The target is tubulin polymerization-promoting protein family member 3.

Target sequence: MAENSDITSLEDSFRKFAIYGDTKATGQEMTGKNWSKLCKDCKVNDGKAITGTDVDIVFSKVKAKSARVITYEEFTKALEELSAKRFKGKSKEEAYEAICKLVAGKEPVSAGITV

Starting minibinder: SEEEPDEGLSEEERVLVDDLSEMYTYNNPEEAKRLKRMKKNGASIAEIMKAAPKALKYVAKVLKGESEALVFRILRRFLRRILQ

Folding the sequences together gives this model.
């Protein structure tokens, strides 16, 4: 039985990426920069089925016209849109679940690992 | 206050270009830095456009199937946003 915390883990990952590198961020909205980083760190952008261009386009598509950020709801729509292309051959529901599993429980990879 | 890049672009196109130029900048920081240095050293926008094949490829991919004239007009706005 799959854990029912996957949706909670997705929201947690959204928040962690939304605040990355921004001391004033509340975690309620995510910039295009952090969206792109999320897709790269979580392997949504695999450089094959989904490229950085695809990731960038969908951000612009789901956000409010004048906004420079996306809400959690818009973020889930963006993942859903990418999922069909990322996981060809799955049903709509299965593809969405698969892309959410890539993102759930993930944290931003720190740039420049301190050693 | 200055340029033609806004003429002939819909509001949707302008929003997309501005969003993508911002995302391009942080995804390609060394490229953006190189282009900004060209501007600081006095290169014109036309010279910078010729020296930005990676940006051209990116814009062309976004605009697949559009005319070459539209691609270059959008590339000009795209680069101006990066160079600000």
């Amino acid at each position: 039985m799959a854990e029912n915390s996957d949706i909670t883990s997705l929201e947690d990952s959204f928040r962690k990426f939304a605040i990355y590198g921004d001391t004033k961020a509340t975690g309620q909205e995510m910039t295009g920069k952090n969206w792109s980083k999320l897709c790269k760190d979580c392997k949504v952008n695999d450089g094959k089925a989904i490229t950085g261009t695809d990731v960038d386009i969908v951000f612009s598509k789901v956000k409010a016209k004048s906004a420079r950020v996306i809400t959690y709801e818009e973020f889930t729509k963006a993942l859903e849109e990418l999922s069909a292309k990322r996981f060809k051959g799955k049903s709509k529901e299965e593809a969405y679940e698969a892309i959410c599993k890539l993102v759930a429980g993930k944290e931003p990879v720190s740039a420049g690992i301190t050693v | 206050s200055e340029e033609e890049p806004d003429e002939g672009l819909s509001e949707e196109e302008r929003v997309l270009v501005d969003d993508l130029s911002e995302m391009y900048t942080y995804n390609n920081p060394e490229e953006a830095k190189r282009l900004k240095r060209m501007k600081k050293n006095g290169a014109s926008i036309a010279e910078i456009m010729k020296a930005a094949p990676k940006a051209l490829k990116y814009v062309a991919k976004v605009l697949k199937g559009e005319s070459e004239a539209l691609v270059f007009r959008i590339l000009r706005r795209f680069l101006r946003r990066i160079l600000q």

All structures and binding effects here are computed, not measured, and may be mistaken.

The first mutant, M23N, is predicted to weaken binding sharply. In the starting design, our baseline, Met23 on binder helix 1 rests against the target's Gly32, Asp56 and Phe59. With asparagine, no reliable bound arrangement emerges, perhaps because a short polar amide cannot replace methionine's long, greasy side chain.

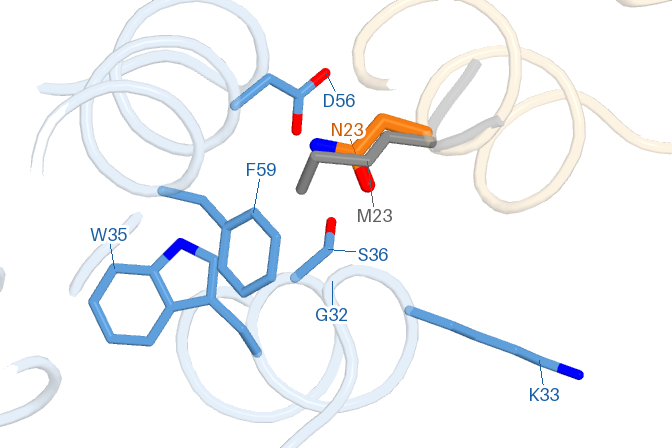
M23N overlaid on the baseline pose near Gly32, Asp56 and Phe59, with the old side chain gray, the new orange and target residues blue. Here and below, any dashes link polar atoms that lie close in one sampled model; the text counts only contacts that most of the models share.

Y58R scores far below the baseline. Tyr58, on binder helix 4, lies against target Thr53 and Asp56 and hydrogen-bonds to the latter. Arginine could in principle pair with that aspartate, but the binder's placement becomes uncertain, suggesting that charge is no substitute for the ring.

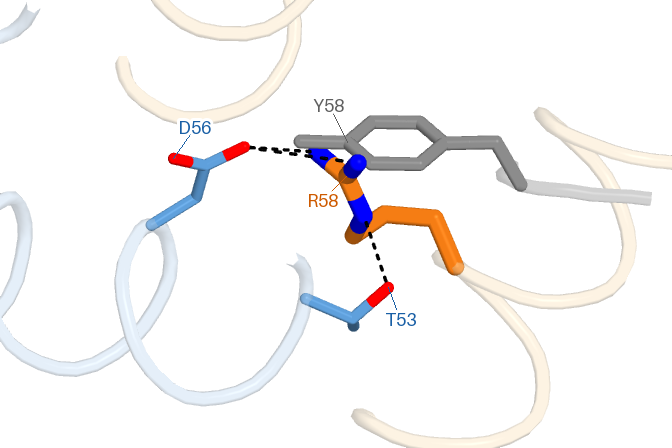
Y58R beside target Thr53 and Asp56.

For L16Y+D19Q+V62N, the predicted effect is strongly negative. Binder Asp19 had a salt bridge to target Lys63 and a hydrogen bond to Ser60, while the binder's Leu16 and Val62 only grazed the surface. The mutant has no dependable pose, and no single mutation can be blamed.

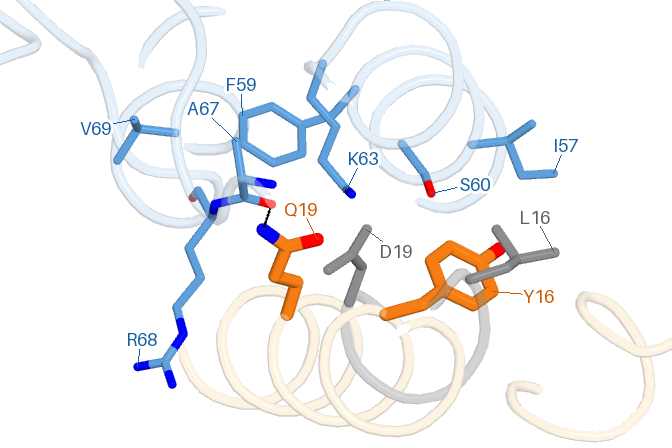
D19Q and L16Y near target Phe59, Ser60 and Lys63.

M23W+Y58R+K61Q is predicted to destabilize the complex severely. It repeats the unfavorable arginine, puts a bulky ring in methionine's place and replaces binder Lys61, which leaned on target Thr53. The new contacts are unresolved, and Y58R alone might account for the drop.

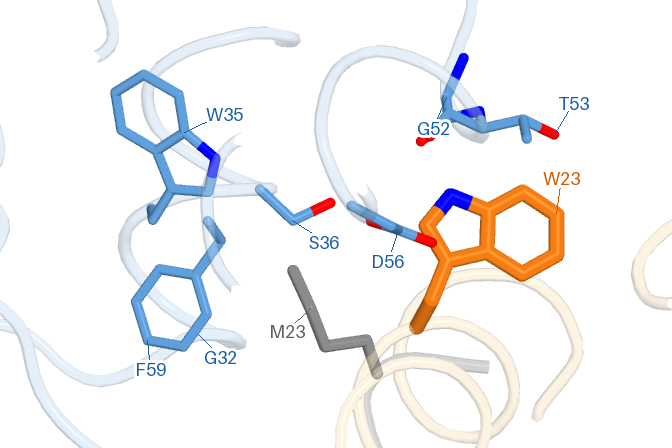
M23W overlaid on the baseline pose near target Gly32, Asp56 and Phe59.

Y58L also scores far below the baseline, with no settled docking. Leucine is hydrophobic but has neither the flat ring nor the hydroxyl of tyrosine, so greasiness alone seems insufficient beside target Thr53 and Asp56.

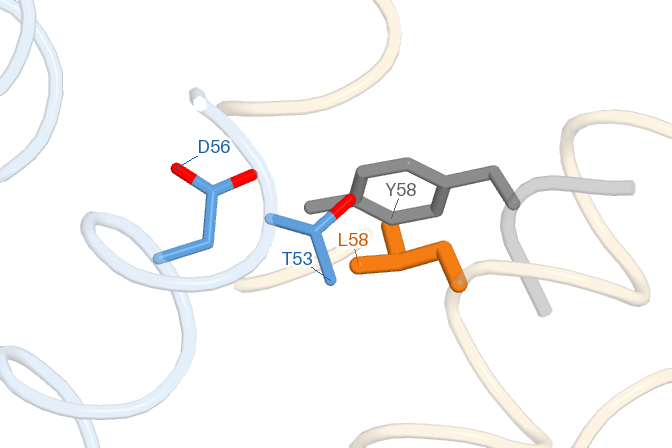
Y58L beside target Thr53 and Asp56.

Y26R+N27G+Y58F is predicted to weaken binding greatly. Binder Tyr26 lay against target Lys33, and binder Asn27 hydrogen-bonded to target Ser36. Arginine could repel the lysine, glycine could loosen the helix, and phenylalanine lacks a hydroxyl for target Asp56, but without a trustworthy pose these remain guesses.

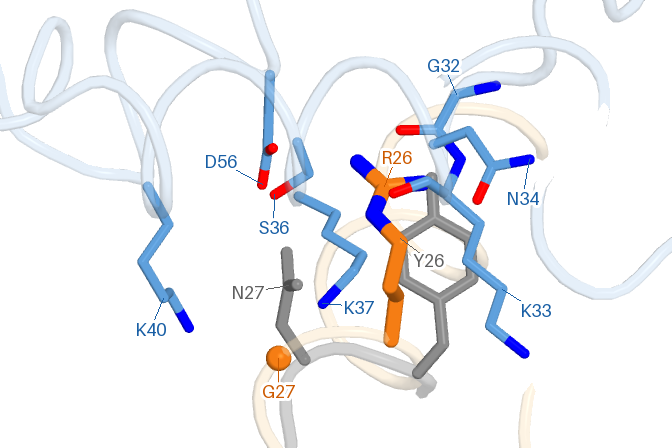
Y26R and N27G overlaid on the baseline pose near target Lys33, Ser36 and Lys37.

The predicted effect of D19E+L20K+M23P is heavily negative. All three positions on binder helix 1 touched the target, Leu20 at target Asp56, and the mutant finds no clear fit. Proline tends to break helices and here also displaces the methionine, making it a plausible but unproven culprit.

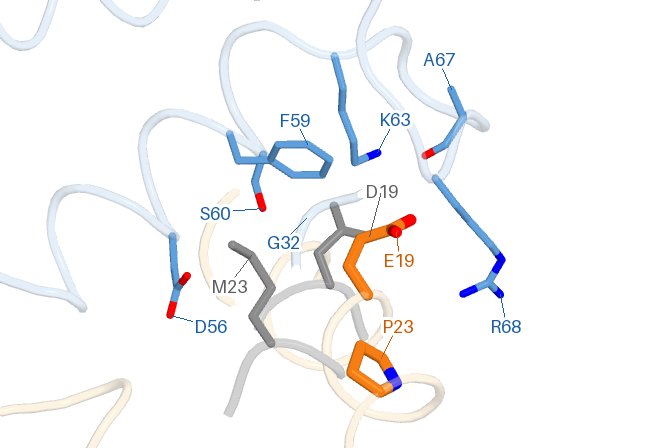
D19E and M23P near target Asp56, Phe59, Ser60 and Lys63.

V15N+Y58N scores below the baseline. Binder Val15 only brushed target Ser60, Lys63 and Lys65, so losing the tyrosine's contacts is the likelier cause, although the mutant's position on the target is too uncertain to tell.

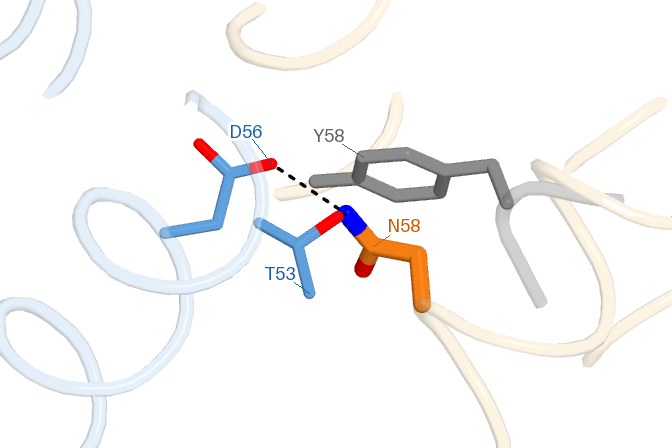
Y58N beside target Thr53 and Asp56.

L16D is predicted to destabilize the complex, leaving no well-defined binding mode. Binder Leu16 made only glancing contact with target Ser60, so the contacts explain little. Aspartate, charged and a poorer helix former, may disturb the binder's own structure.

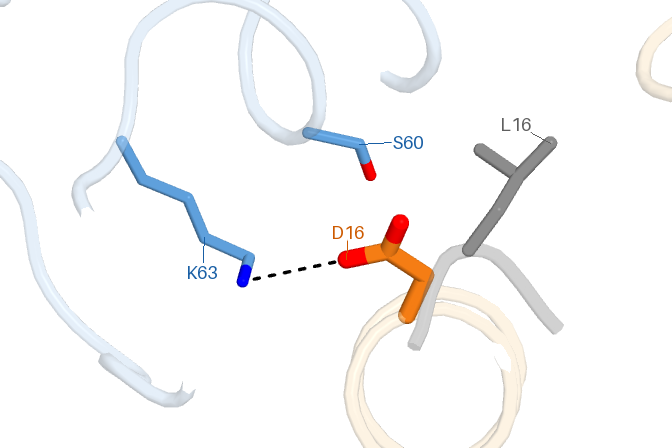
L16D near target Ser60 and Lys63.

V15A+D19N is predicted to strengthen binding greatly, and becomes the new baseline. Binder position 19 gives up its links to target Ser60 and Lys63; as asparagine, it nestles against Phe59 and Arg68 and hydrogen-bonds to the backbone of Ala67. Binder Ala15 fits against Ser66 and Arg68 in the same target loop, and binder Asp18 now reaches Arg68 too. An amide can donate a hydrogen bond where a carboxylate cannot, and a small alanine may let the helix approach the loop, but the two contributions cannot be separated.

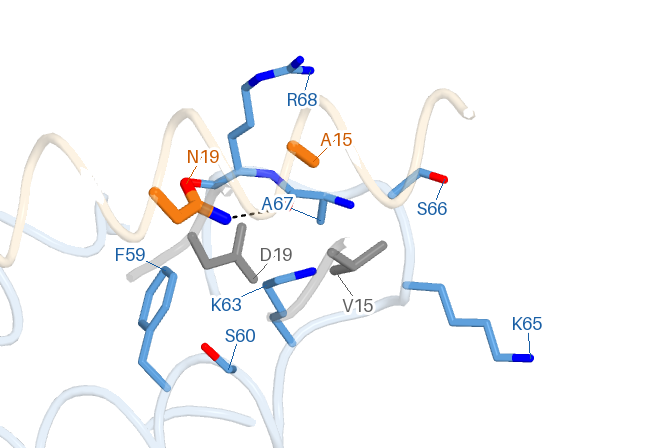
V15A and D19N with target Phe59, Ser66, Ala67 and Arg68.

N19L scores far below this new baseline. Leucine still meets target Phe59 and Arg68, and adds Lys63, but its side chain cannot hydrogen-bond to Ala67. Binder Ala15 and Asp18 also lose their hold on the loop. Gains elsewhere, including a salt bridge from binder Glu22 to target Arg68, do not compensate, which suggests that the asparagine positions this stretch of helix.

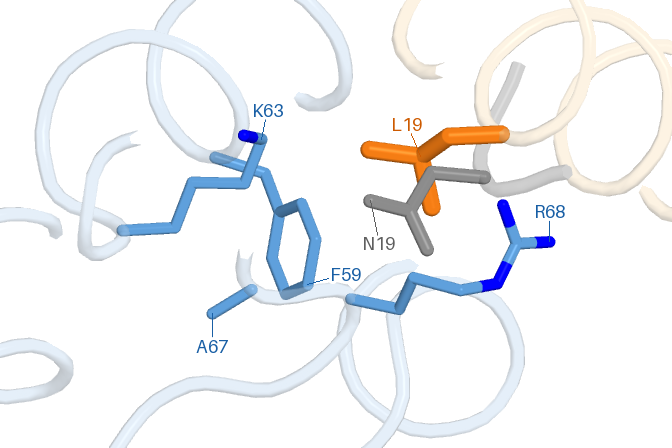
N19L among target Phe59, Lys63, Ala67 and Arg68.

N28Y has a positive predicted effect and joins the baseline. Asn28, in the binder loop after helix 1, had no lasting target contact. Tyrosine reaches target Gly52 and forms hydrogen bonds with Thr53, including its backbone. Nearby, binder Asn27 gains hydrogen bonds to target Ser36 and the Gly52 backbone, and binder Tyr26 picks up target Lys40, though binder Lys61 leaves Thr53. The longer side chain appears to span a gap that asparagine could not.

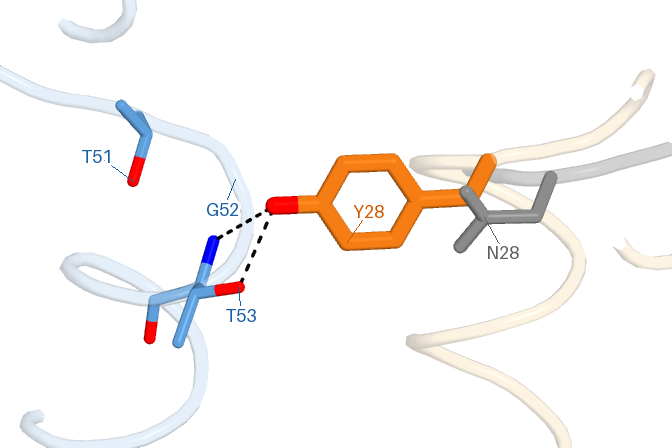
N28Y beside target Thr51, Gly52 and Thr53.

L16V+L20V is predicted to weaken binding. Both binder leucines skimmed target Ser60, and neither valine keeps a steady contact, while binder Lys61 gains one with target Ile57. Such small changes hardly explain the result; valine's lower preference for helices may matter more.

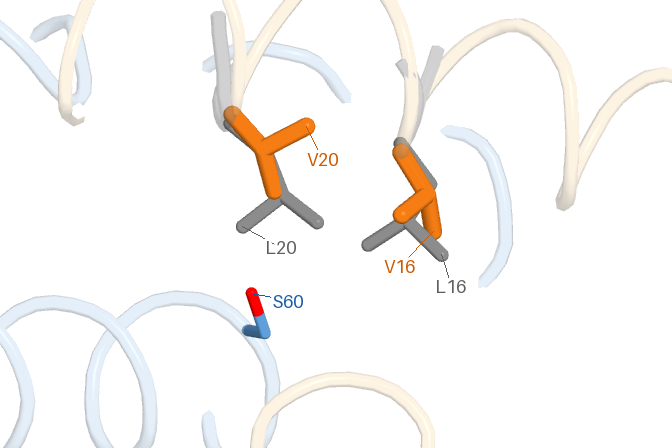
L16V and L20V near target Ser60.

With E22K+Y26F+V62G, the predicted effect is strongly negative. Binder Tyr26 had lain across target Lys33, Ser36, Lys37 and Lys40, whereas binder Glu22 and Val62 were marginal contacts. No convincing complex emerges. A new lysine near target Lys33 could be repelled, and glycine could unsettle binder helix 4.

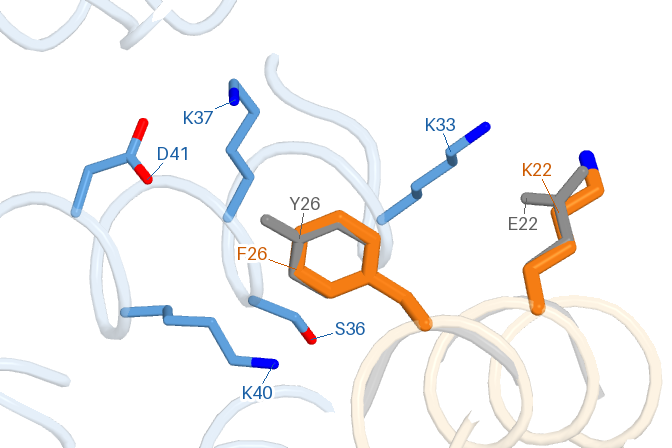
Y26F and E22K overlaid on the baseline pose near target Lys33, Lys37 and Lys40.

Y58Q is predicted to destabilize the complex markedly. Glutamine can form hydrogen bonds, as the tyrosine did with target Asp56, yet the binder no longer docks consistently. Polarity without the ring apparently serves no better than leucine's hydrophobicity did.

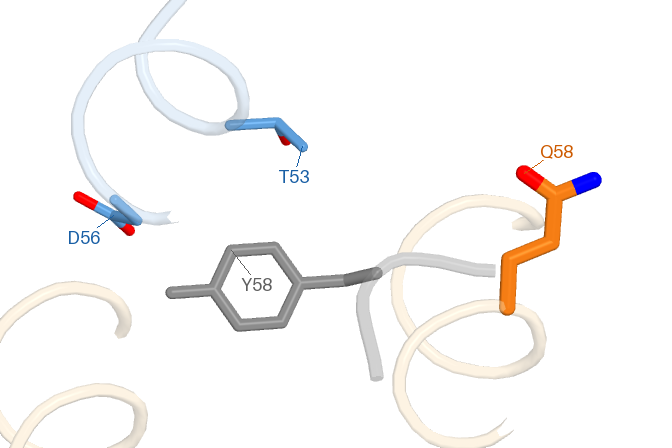
Y58Q overlaid on the baseline pose beside target Thr53 and Asp56.

A15V+M23N+Y26E scores far below the baseline. It enlarges the alanine facing target Ser66 and Arg68, repeats the costly methionine replacement and removes the ring lying along the target's lysines. Glutamate might attract those lysines, but any such benefit fails to yield a credible pose.

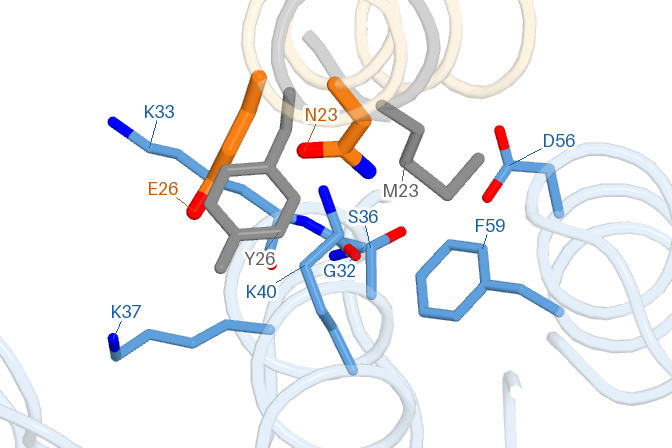
M23N and Y26E overlaid on the baseline pose near target Lys33, Lys37, Lys40 and Phe59.

E22D+Y26F+E31D is predicted to strengthen binding, and all three mutations are kept. Binder Phe26 stays against target Ser36, Lys37 and Lys40, though not Lys33, so the hydroxyl seems dispensable. Neither new aspartate steadily touches the target, and binder Tyr28 loses its packing with target Gly52, leaving the gain unexplained by contacts. The result does suggest that Y26F was not the main problem in E22K+Y26F+V62G.

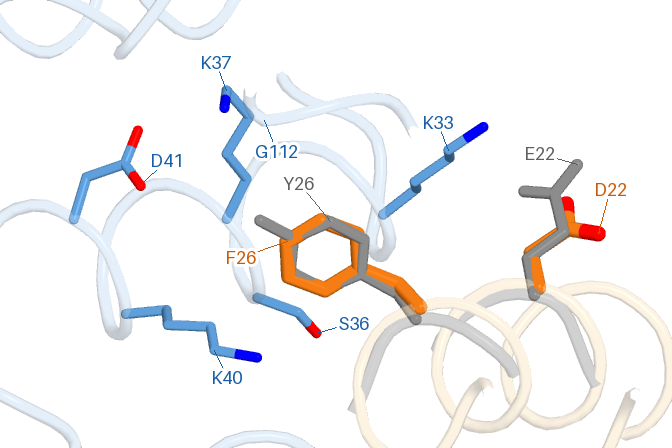
Y26F and E22D near target Lys33, Ser36, Lys37 and Lys40.

That mutant is the best design overall. It carries V15A+D19N+E22D+Y26F+N28Y+E31D, has a confidently modelled interface and scores far above the start.

Final sequence: SEEEPDEGLSEEERALVDNLSDMYTFNYPEDAKRLKRMKKNGASIAEIMKAAPKALKYVAKVLKGESEALVFRILRRFLRRILQ

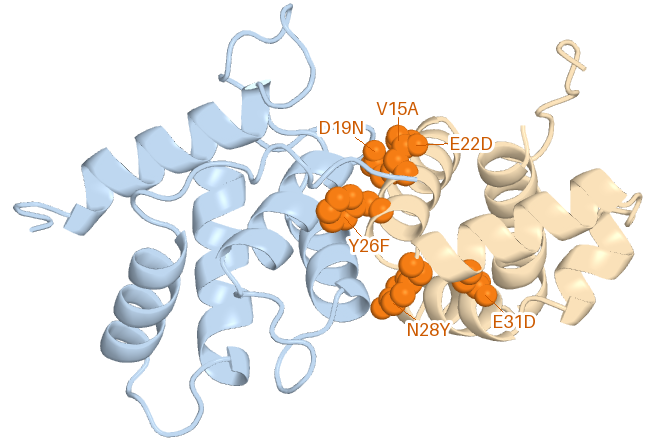
The final complex, with the target pale blue, the binder pale orange and side chains that differ from the start as orange spheres.

Against this target, the predictions favor a binder built around Met23 and Tyr58: a long, flexible hydrophobic side chain against target Gly32, Asp56 and Phe59, and a hydroxyl-bearing ring at target Thr53 and Asp56. Along the target loop from Lys65 to Arg68, they favor the binder's small Ala15 together with Asn19, whose amide bonds to the loop's backbone, while binder Glu11 and Asp18 form salt bridges with Arg68. Around the far end of binder helix 1, they favor an aromatic ring at position 26 along the target's lysines, Asn27 bonding to target Ser36, Gly52 and Asp56, and Tyr28 reaching target Thr53.

The predictions argue against replacing binder Met23 or Tyr58, putting leucine at position 19, or trading the leucines at 16 and 20 for shorter residues. Proline or glycine in the contacting helices, and positive charge facing the target's lysines, also look unfavorable, though that evidence comes only from combined mutations.